Interviewer: The target is translation initiation factor 1A from the TACK group.

Target sequence: MPKRKRIEEPESEDVPLPNDEEGTMLGVIQQFLGYDRARVLCADGKIRLCRIPGKYKKRMWMRVGDVVLVAPWEFQKDSRADILFRYKGSDLQKLEKEGYLDKLKKLLEVE

Starting nanobody, numbered sequentially like the target: DVQLQASGGGSVQAGGSLRLSCVASQNVSNFFLVGWYRQVPGSQRERVALILGGLPDYAGSVEGRFTISRDNAKNSIYLQMNNLKPEDSAVYYCRAAYEGVYWGQGTQVTVSS

Here is the predicted structure of the unmutated complex.
């Protein structure tokens, strides 16, 4: 009978999801390459050199091993992308629960 | 080059516990993936647990019983295994990914009924 909810639950921003029609996918940061770039292993199995977004790069926002959303560039789609979003722990739990991490995990199991 | 040394295996009765350790020759905070895998003869090596983006992930058969963790100060990766079952008997391997994929040499776990 819990009709009530609660309220002031912190409203986090909606977590963006990978979308094949928009050309976005998940990836994991393998290495930072200087000021505003990172090497990312992407869910399609390709490793891309990705731009870190924003004019304000706060190194504390991204770490090796973070899961990110990327959008491959229109040209050099197999080797370049932009990072659009970095997933936090709670965001990752949502992705996991809905099965979005499965393809990335399979790549990381390498056999 | 990364060297991984796994230890902590042994024989235990069903319901018992073991703690596996994996010591790395390099700073474990630089690994973008760490995990534990296991293999019985005649089967493929299977994932037991990994840490991705700071989130532990477990195979369904061990969820709730095993806990993966990482200790950067000791350059180590651990697998705490509780409530062990005979089905958990296998050689356990730690794994790390840095600029390549690296495996430990495996440690045997044998759970008797």
């Amino acid at each position: 009978m819990p009709k009530r909810k609660r309220i002031e639950e912190p409203e986090s921003e909606d977590v963006p999801l990978p979308n094949d029609e928009e050309g976005t996918m998940l990836g994991v940061i393998q290495q930072f390459l200087g000021y505003d770039r990172a090497r990312v292993l992407c869910a399609d199995g390709k490793i891309r050199l990705c731009r870190i977004p924003g004019k304000y790069k706060k190194r504390m926002w991204m770490r090796v091993g973070d899961v990110v959303l990327v959008a491959p560039w229109e040209f050099q789609k197999d080797s370049r992308a932009d990072i659009l979003f970095r997933y936090k722990g709670s965001d990752l739990q949502k992705l996991e629960k809905e099965g979005y991490l499965d393809k990335l995990k399979k790549l990381l199991e390498v056999e | 080059d990364v060297q991984l040394q796994a230890s902590g295996g042994g024989s235990v009765q069903a319901g018992g516990s073991l703690r596996l350790s994996c010591v790395a020759s390099q700073n474990v905070s630089n690994f973008f993936l760490v995990g534990w895998y296991r293999q019985v003869p005649g089967s493929q090596r299977e994932r037991v647990a990994l840490i991705l983006g700071g989130l532990p992930d477990y195979a369904g058969s061990v969820e709730g019983r095993f806990t993966i963790s990482r200790d950067n100060a000791k350059n180590s990766i651990y697998l705490q295994m509780n409530n062990l079952k005979p089905e958990d008997s296998a050689v356990y391997y730690c794994r790390a990914a840095y600029e390549g994929v690296y495996w430990g040499q495996g440690t045997q776990v044998t759970v008797s009924s």

Designer: The structures and binding effects here all come from prediction, so they are plausible estimates rather than measurements.

Interviewer: What happens with Leu55→Met + Arg95→Met in the nanobody? Leu55, in CDR2, rests on target Leu92. Arg95, in CDR3, hydrogen-bonds to the backbone of target Leu108 and lies against its neighbour Glu109.

Designer: Predicted binding is about the same, so the parent sequence stays. Met55 reaches target Leu92 and Gln93, while Met95 makes no lasting contact. The binder's Trp103 picks up target Val110, and its Leu52 loses target Val28. These changes may offset one another.

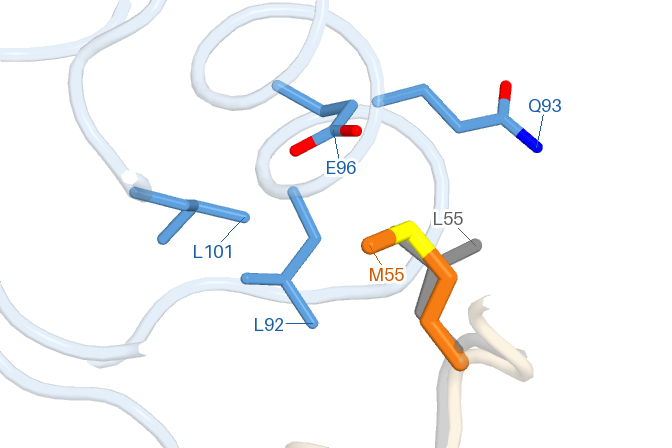
Leu55→Met near target Leu92, Gln93, Glu96 and Leu101, with the old side chain gray, the new one orange and target residues blue. Throughout, dashed lines are the polar contacts of just the one model drawn; the discussion ignores those that don't recur across predictions.

Interviewer: And Leu52→Asn + Leu55→Phe? Both are in CDR2, where Leu52 sits against target Val28, Val67 and Leu108, and Leu55 against target Leu92.

Designer: The modelled interaction gets much weaker, and the pair is dropped. No reliable binding arrangement emerges. A polar asparagine probably suits those three hydrocarbon side chains poorly, though the bulkier Phe55 could share the blame.

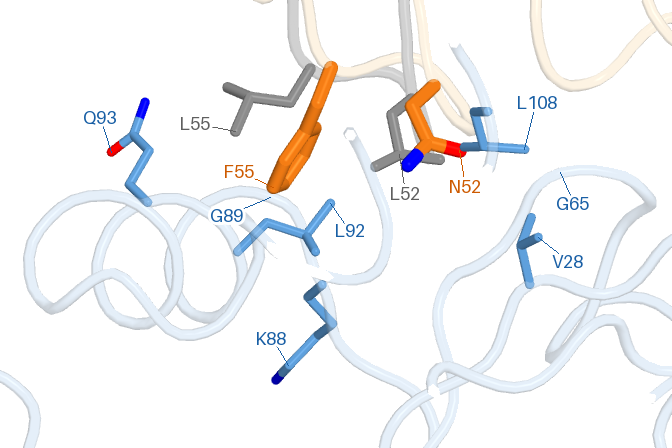
Leu52→Asn + Leu55→Phe, laid onto the parent's pose, near target Val28, Leu92 and Leu108.

Interviewer: What about Asp57→Tyr? This CDR2 aspartate forms a salt bridge with target Lys105, but also sits near the like-charged target Glu96.

Designer: That is a predicted loss, so Asp57 stays. The variant cannot be placed with confidence. Tyrosine removes both the attraction and the repulsion, so the salt bridge may be worth more than the nearby glutamate costs. The ring could also be too large.

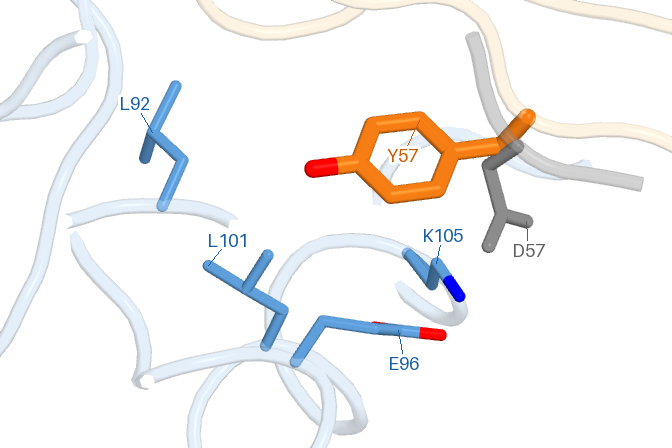
Asp57→Tyr near target Leu92, Glu96, Leu101 and Lys105.

Interviewer: How does Leu52→Phe + Leu55→Arg fare? These are the leucines covering the target's Val28, Val67 and Leu108 patch and its Leu92, respectively.

Designer: The variant is predicted to bind more weakly and is set aside. Its position on the target is uncertain. Phenylalanine may crowd the patch, or arginine's charge may sit badly beside target Leu92; the pair cannot separate those explanations.

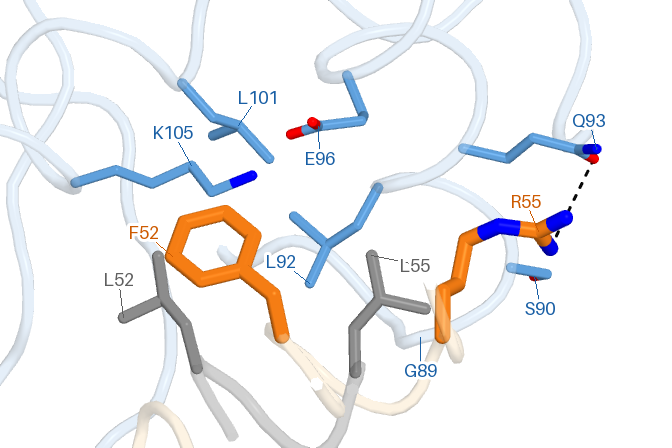
Leu52→Phe + Leu55→Arg near target Leu92, Gln93, Glu96 and Lys105.

Interviewer: In CDR1, Phe32 touches target Val28, Gln30 and Leu108, and Leu33 also touches that Leu108. What does Phe32→Tyr + Leu33→Met do?

Designer: The modelled interaction gets stronger, and this becomes the parent sequence. Tyr32 still lies against target Val28 and Gln30, and now hydrogen-bonds to the glutamine. Met33 keeps the contact with target Leu108, whose backbone gains a hydrogen bond from the binder's framework Tyr37. A ring with a hydroxyl plausibly suits this partly greasy, partly polar surface, but either substitution could contribute.

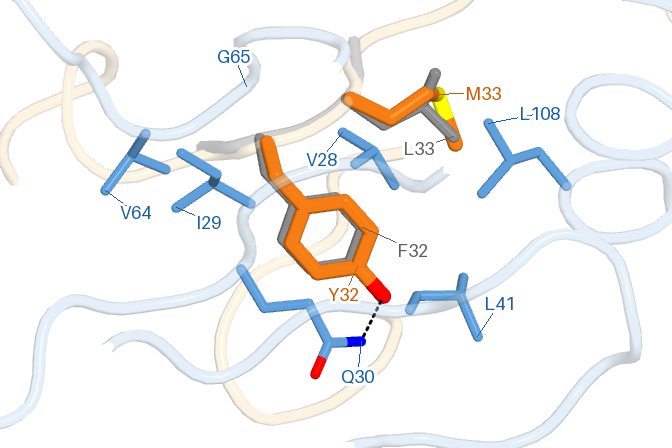
Phe32→Tyr + Leu33→Met near target Val28, Gln30 and Leu108.

Interviewer: Then Met33→Ala + Glu99→Leu? Met33 touches target Leu108, and Glu99, in CDR3, hydrogen-bonds to target Gln31.

Designer: A predicted gain, and both are carried forward. Ala33 still reaches target Leu108, and Leu99 leans on target Gln31 without the hydrogen bond. The binder's Arg47 now bonds to the backbone of target Lys105, and its Leu50 rests against that lysine. Perhaps the smaller residue at 33 lets the target's helix settle closer, although its effect is not isolated.

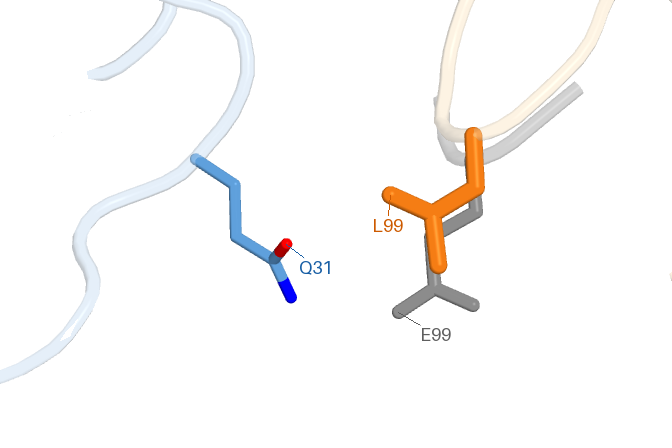
Glu99→Leu beside target Gln31.

Interviewer: What comes of Ser29→Tyr + Leu99→Asn? Ser29, in CDR1, only grazes target Val64, while Leu99 lies against target Gln31.

Designer: There is no clear change in predicted binding, so the parent sequence stands. Tyr29 only grazes the same valine, and Asn99 has no persistent partner. The leucine's contact with target Gln31 seems to be worth little.

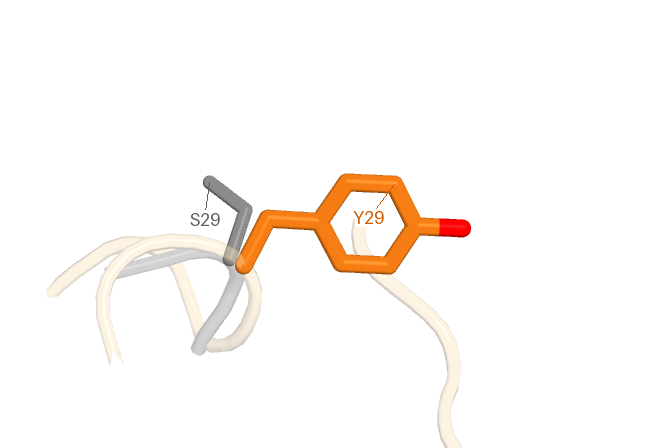
Ser29→Tyr, with no target residue close enough to be drawn.

Interviewer: And Pro56→Arg, at a CDR2 position with no regular contact with the target?

Designer: The modelled interaction is essentially unchanged, and proline stays. Arginine finds no partner either, while the binder's Arg47 loses touch with target Glu109. The added charge is probably too far from the target to help.

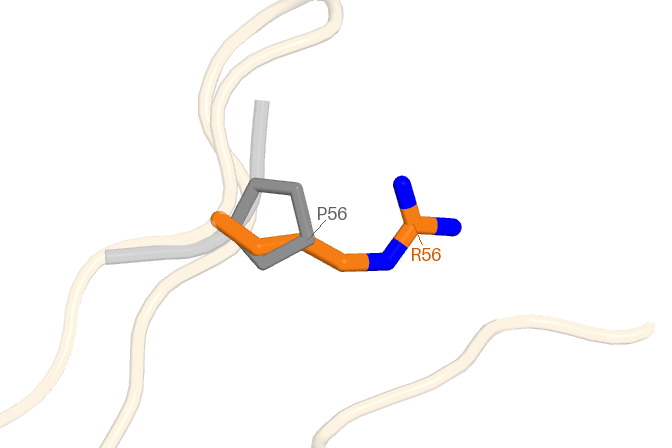
Pro56→Arg, with no target residue near enough to show.

Interviewer: Tyr98, in CDR3, also has no lasting contact with the target. What does Tyr98→Ala do?

Designer: This variant is predicted to bind more tightly and becomes the parent sequence. Ala98 makes no stable contact, and the binder's Arg47 loses its contact with target Glu109, so the contacts do not explain the gain. An effect on the shape of CDR3 is possible, but that is a guess.

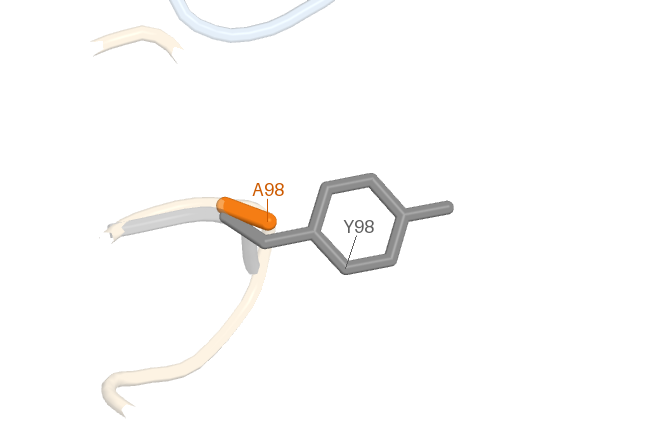
Tyr98→Ala, with no target residue within drawing range.

Interviewer: How about Ala33→Gly + Leu52→Ser? Both old residues touch target Leu108, and Leu52 also meets target Val28.

Designer: The predicted loss is large, so neither is kept. The model finds no convincing way to seat this variant. Both substitutions strip hydrocarbon from around target Leu108, which probably leaves that patch poorly covered. Glycine may also loosen CDR1.

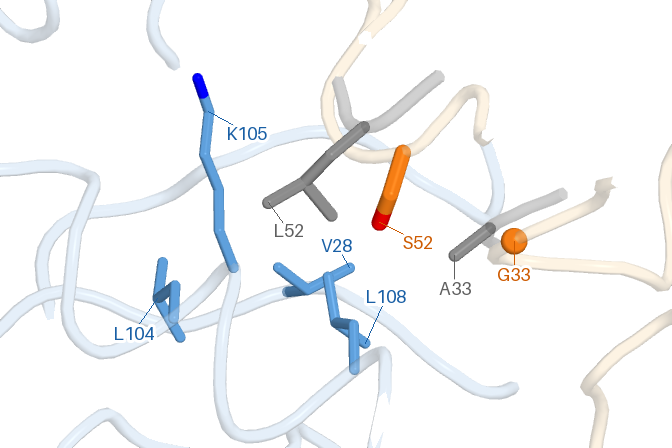
Ala33→Gly + Leu52→Ser near target Val28, Leu104, Lys105 and Leu108.

Interviewer: Next is Tyr32→Asn. In this parent sequence, the tyrosine covers target Val28, Gln30 and Leu41, and hydrogen-bonds to the glutamine.

Designer: The modelled interaction gets far weaker, and Tyr32 stays. Asn32 touches only target Val28. The binder's Leu52 regains target Val67, but its Tyr37 and Arg47 lose their hydrogen bonds to the target backbone, and its Leu50 leaves target Leu108. As a single substitution, this shows that position 32 matters in the model. Asparagine is probably too short to replace either the ring's surface or the hydroxyl's reach.

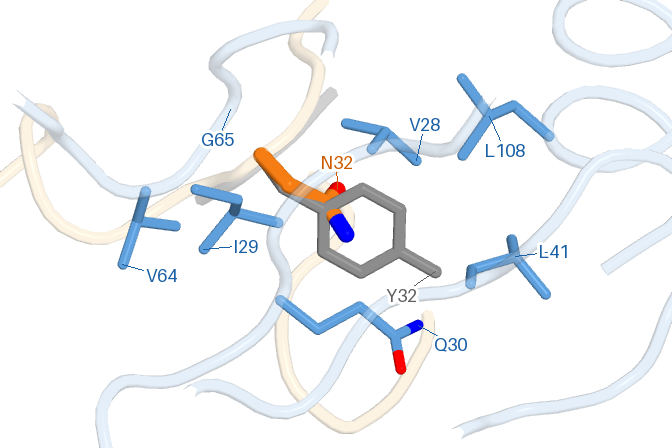
Tyr32→Asn near target Val28, Gln30 and Leu41.

Interviewer: What about Arg95→Met + Ala97→Leu in CDR3? Arg95 bonds to the backbone of target Leu108, and Ala97 has no consistent contact.

Designer: Together they give a predicted gain and define the new parent sequence. Leu97 settles against target Leu108, while Met95 just brushes target Val110. The binder's Ala33 and Leu50 come away from that leucine, and its Tyr37 switches its backbone bond from target Leu108 to Val110. Binder Arg47 also regains target Glu109. Arg95→Met appeared earlier in a pair with no net effect, so the new hydrophobic contact from Leu97 is the likelier cause, though it is never tried alone.

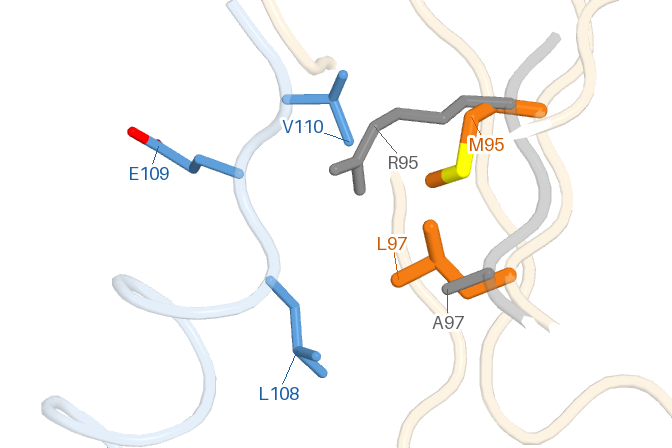
Arg95→Met + Ala97→Leu near target Leu108, Glu109 and Val110.

Interviewer: And Ser29→Gly + Gly53→Ile? Ser29 skims target Val64. Gly53, in CDR2, makes a backbone-to-backbone hydrogen bond with target Gly65.

Designer: The variant is predicted to bind much more weakly and is discarded. No dependable arrangement is found. Two backbones this close leave little room, so a branched side chain at 53 may push them apart. Extra flexibility from Gly29 cannot be excluded.

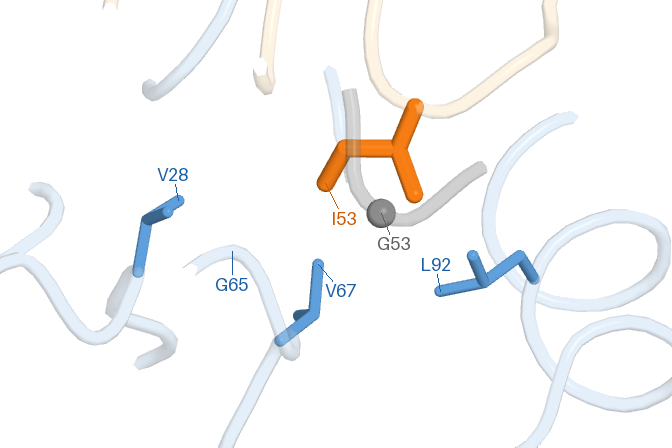
Gly53→Ile near target Val28, Gly65, Val67 and Leu92.

Interviewer: What happens with Gly53→His + Leu99→Val? Gly53 has that bond to target Gly65, and Leu99 now only lightly touches target Gln31 and Arg39.

Designer: It is a large predicted loss, leaving the parent sequence in place. Again, the complex is too uncertain to read contacts from. Position 99 took asparagine in an earlier pair without a clear cost, so suspicion falls mainly on histidine obstructing the backbone pairing.

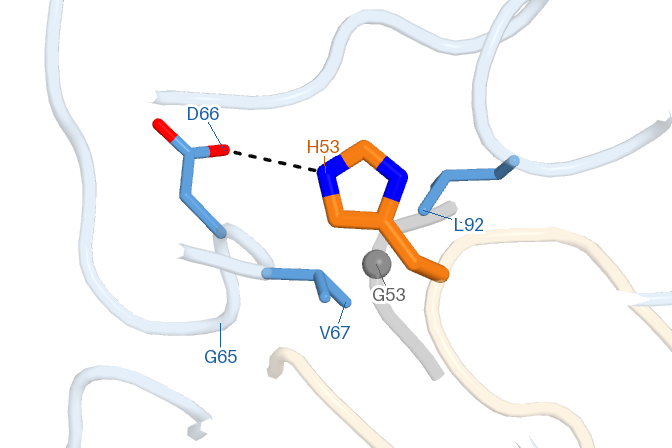
Gly53→His near target Gly65, Asp66, Val67 and Leu92.

Interviewer: Then Leu52→Ile + Asp57→Trp? Leu52 spans target Val28, Val67 and Leu108, and Asp57 pairs with target Lys105.

Designer: The modelled interaction weakens sharply, and both are rejected. Ile52 retains only target Leu108. Trp57 lies against target Lys105 but cannot form a salt bridge, and the binder's Leu55 loses a contact with target Glu96. Isoleucine branches nearer the backbone than leucine, so shape may matter here as well as greasiness, though the missing salt bridge could account for much of the loss.

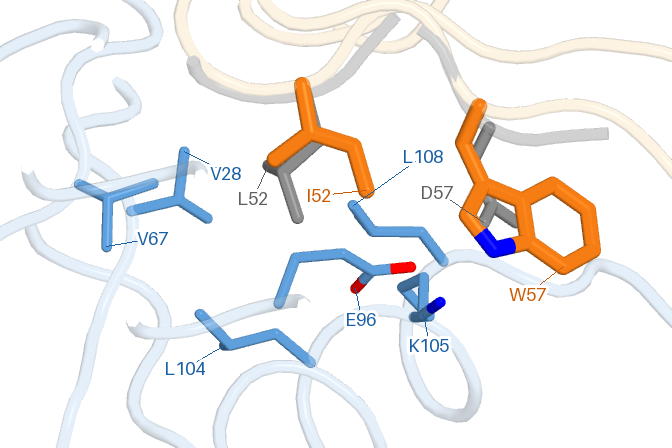
Leu52→Ile + Asp57→Trp near target Val28, Val67, Lys105 and Leu108.

Interviewer: How does Tyr32→Leu + Leu99→Glu do? Tyr32 now touches target Val28, Gln30 and Val64, with its hydrogen bond to the glutamine. Leu99 skirts target Gln31 and Arg39.

Designer: Predicted binding is far weaker, so the parent sequence is retained. Leu32 touches the same residues plus target Ile29, but offers no hydrogen bond, and Glu99 only grazes target Gln30. The binder's Leu52 loses target Val28, and its Tyr37 bond moves back to target Leu108. Glu99 was present when Tyr32 arrived with a predicted gain, so losing the ring and hydroxyl is the likelier problem.

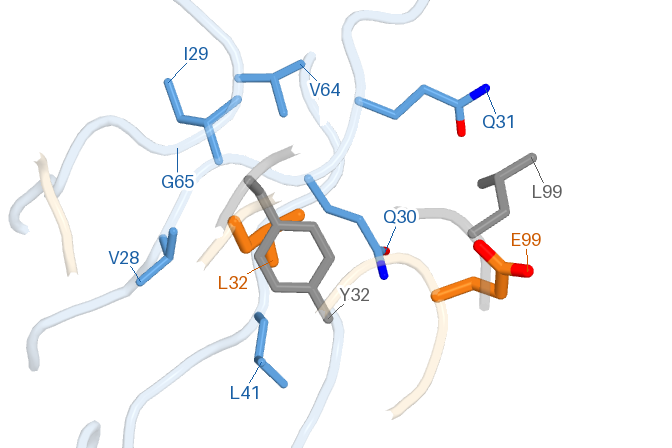
Tyr32→Leu + Leu99→Glu near target Val28, Ile29, Gln30, Gln31 and Val64.

Interviewer: What about Ser29→Asn + Gly53→Phe? The serine is at the fringe of target Val64, and the glycine bonds to target Gly65.

Designer: This step brings a large predicted loss and is not carried forward. Asn29 brushes target Arg63 and Val64. Phe53 reaches target Val28, Val67, Leu101, Leu104 and Leu108, but the nanobody shifts. The bond to target Gly65 disappears, as do those from binder Tyr37 and Arg47 to target Val110 and Lys105. The ring seems to win its hydrophobic contacts by displacing a better arrangement.

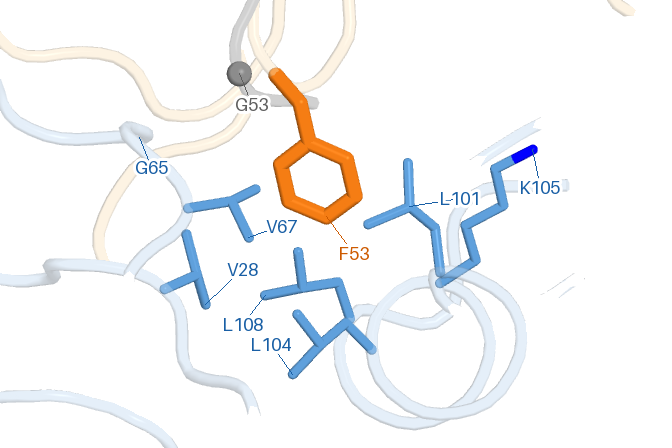
Gly53→Phe near target Val28, Gly65, Val67, Leu101, Leu104 and Leu108.

Interviewer: And Ser29→Leu alone, where the serine just skims target Val64?

Designer: Predicted binding holds about level, and serine stays. Leucine makes the same glancing contact, which suggests this position is too peripheral to benefit from more hydrophobic surface.

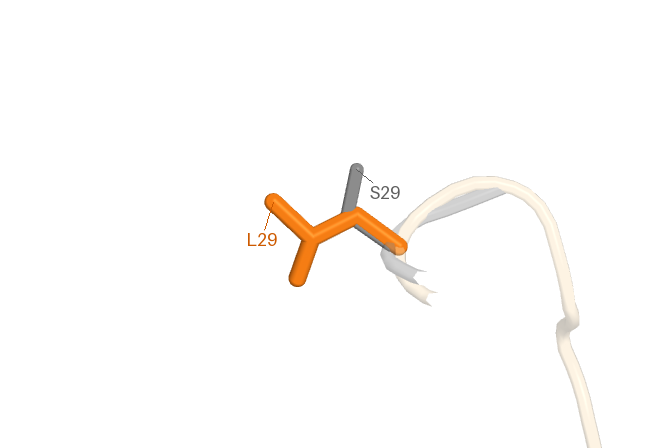
Ser29→Leu, with no target residue close enough to appear.

Interviewer: Which design comes out best overall?

Designer: The one carrying Phe32→Tyr + Leu33→Ala + Arg95→Met + Ala97→Leu + Tyr98→Ala + Glu99→Leu. It is predicted to bind much more tightly than the starting nanobody, with a confidently modelled interface.

Its sequence: DVQLQASGGGSVQAGGSLRLSCVASQNVSNFYAVGWYRQVPGSQRERVALILGGLPDYAGSVEGRFTISRDNAKNSIYLQMNNLKPEDSAVYYCMALALGVYWGQGTQVTVSS

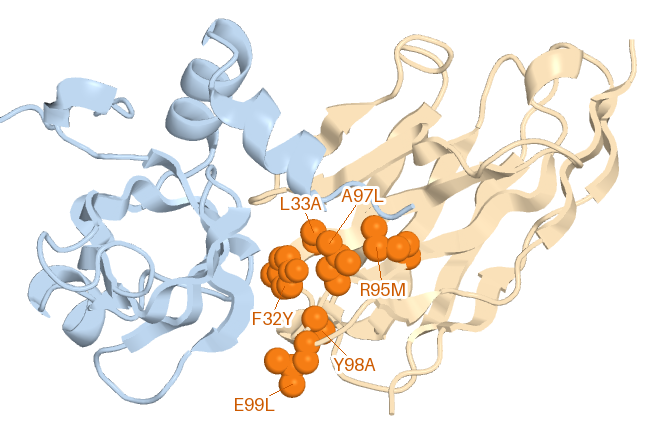
The whole final complex, with the target pale blue, the binder pale orange and side chains that differ from the start as orange spheres.

Interviewer: So what does this target want from a binder?

Designer: The predictions favor hydrophobic cover for target Val28, Val67 and Leu108, supplied by binder Leu52 and Leu97, with well-placed polar contacts around it. They favor tyrosine at binder position 32, lying on target Val28 and bonding to target Gln30. Position 53 appears to need glycine for backbone pairing with target Gly65, and position 57 an acidic side chain for target Lys105.

In support, binder Leu55 rests on the target helix at Leu92, and binder Val101 and Trp103 meet target Val110. Framework Tyr37 and Arg47 bond to the backbone of target Val110 and Lys105. Alanine suits binder positions 33 and 98, while 29, 56 and 99 look more tolerant.

The predictions argue against smaller, nonaromatic residues at 32, aromatics at 57, bulk at 53 and replacing Leu52, though the evidence for those last two comes only from paired substitutions. Extra hydrophobic contact seems useful only when it leaves the nanobody seated as before.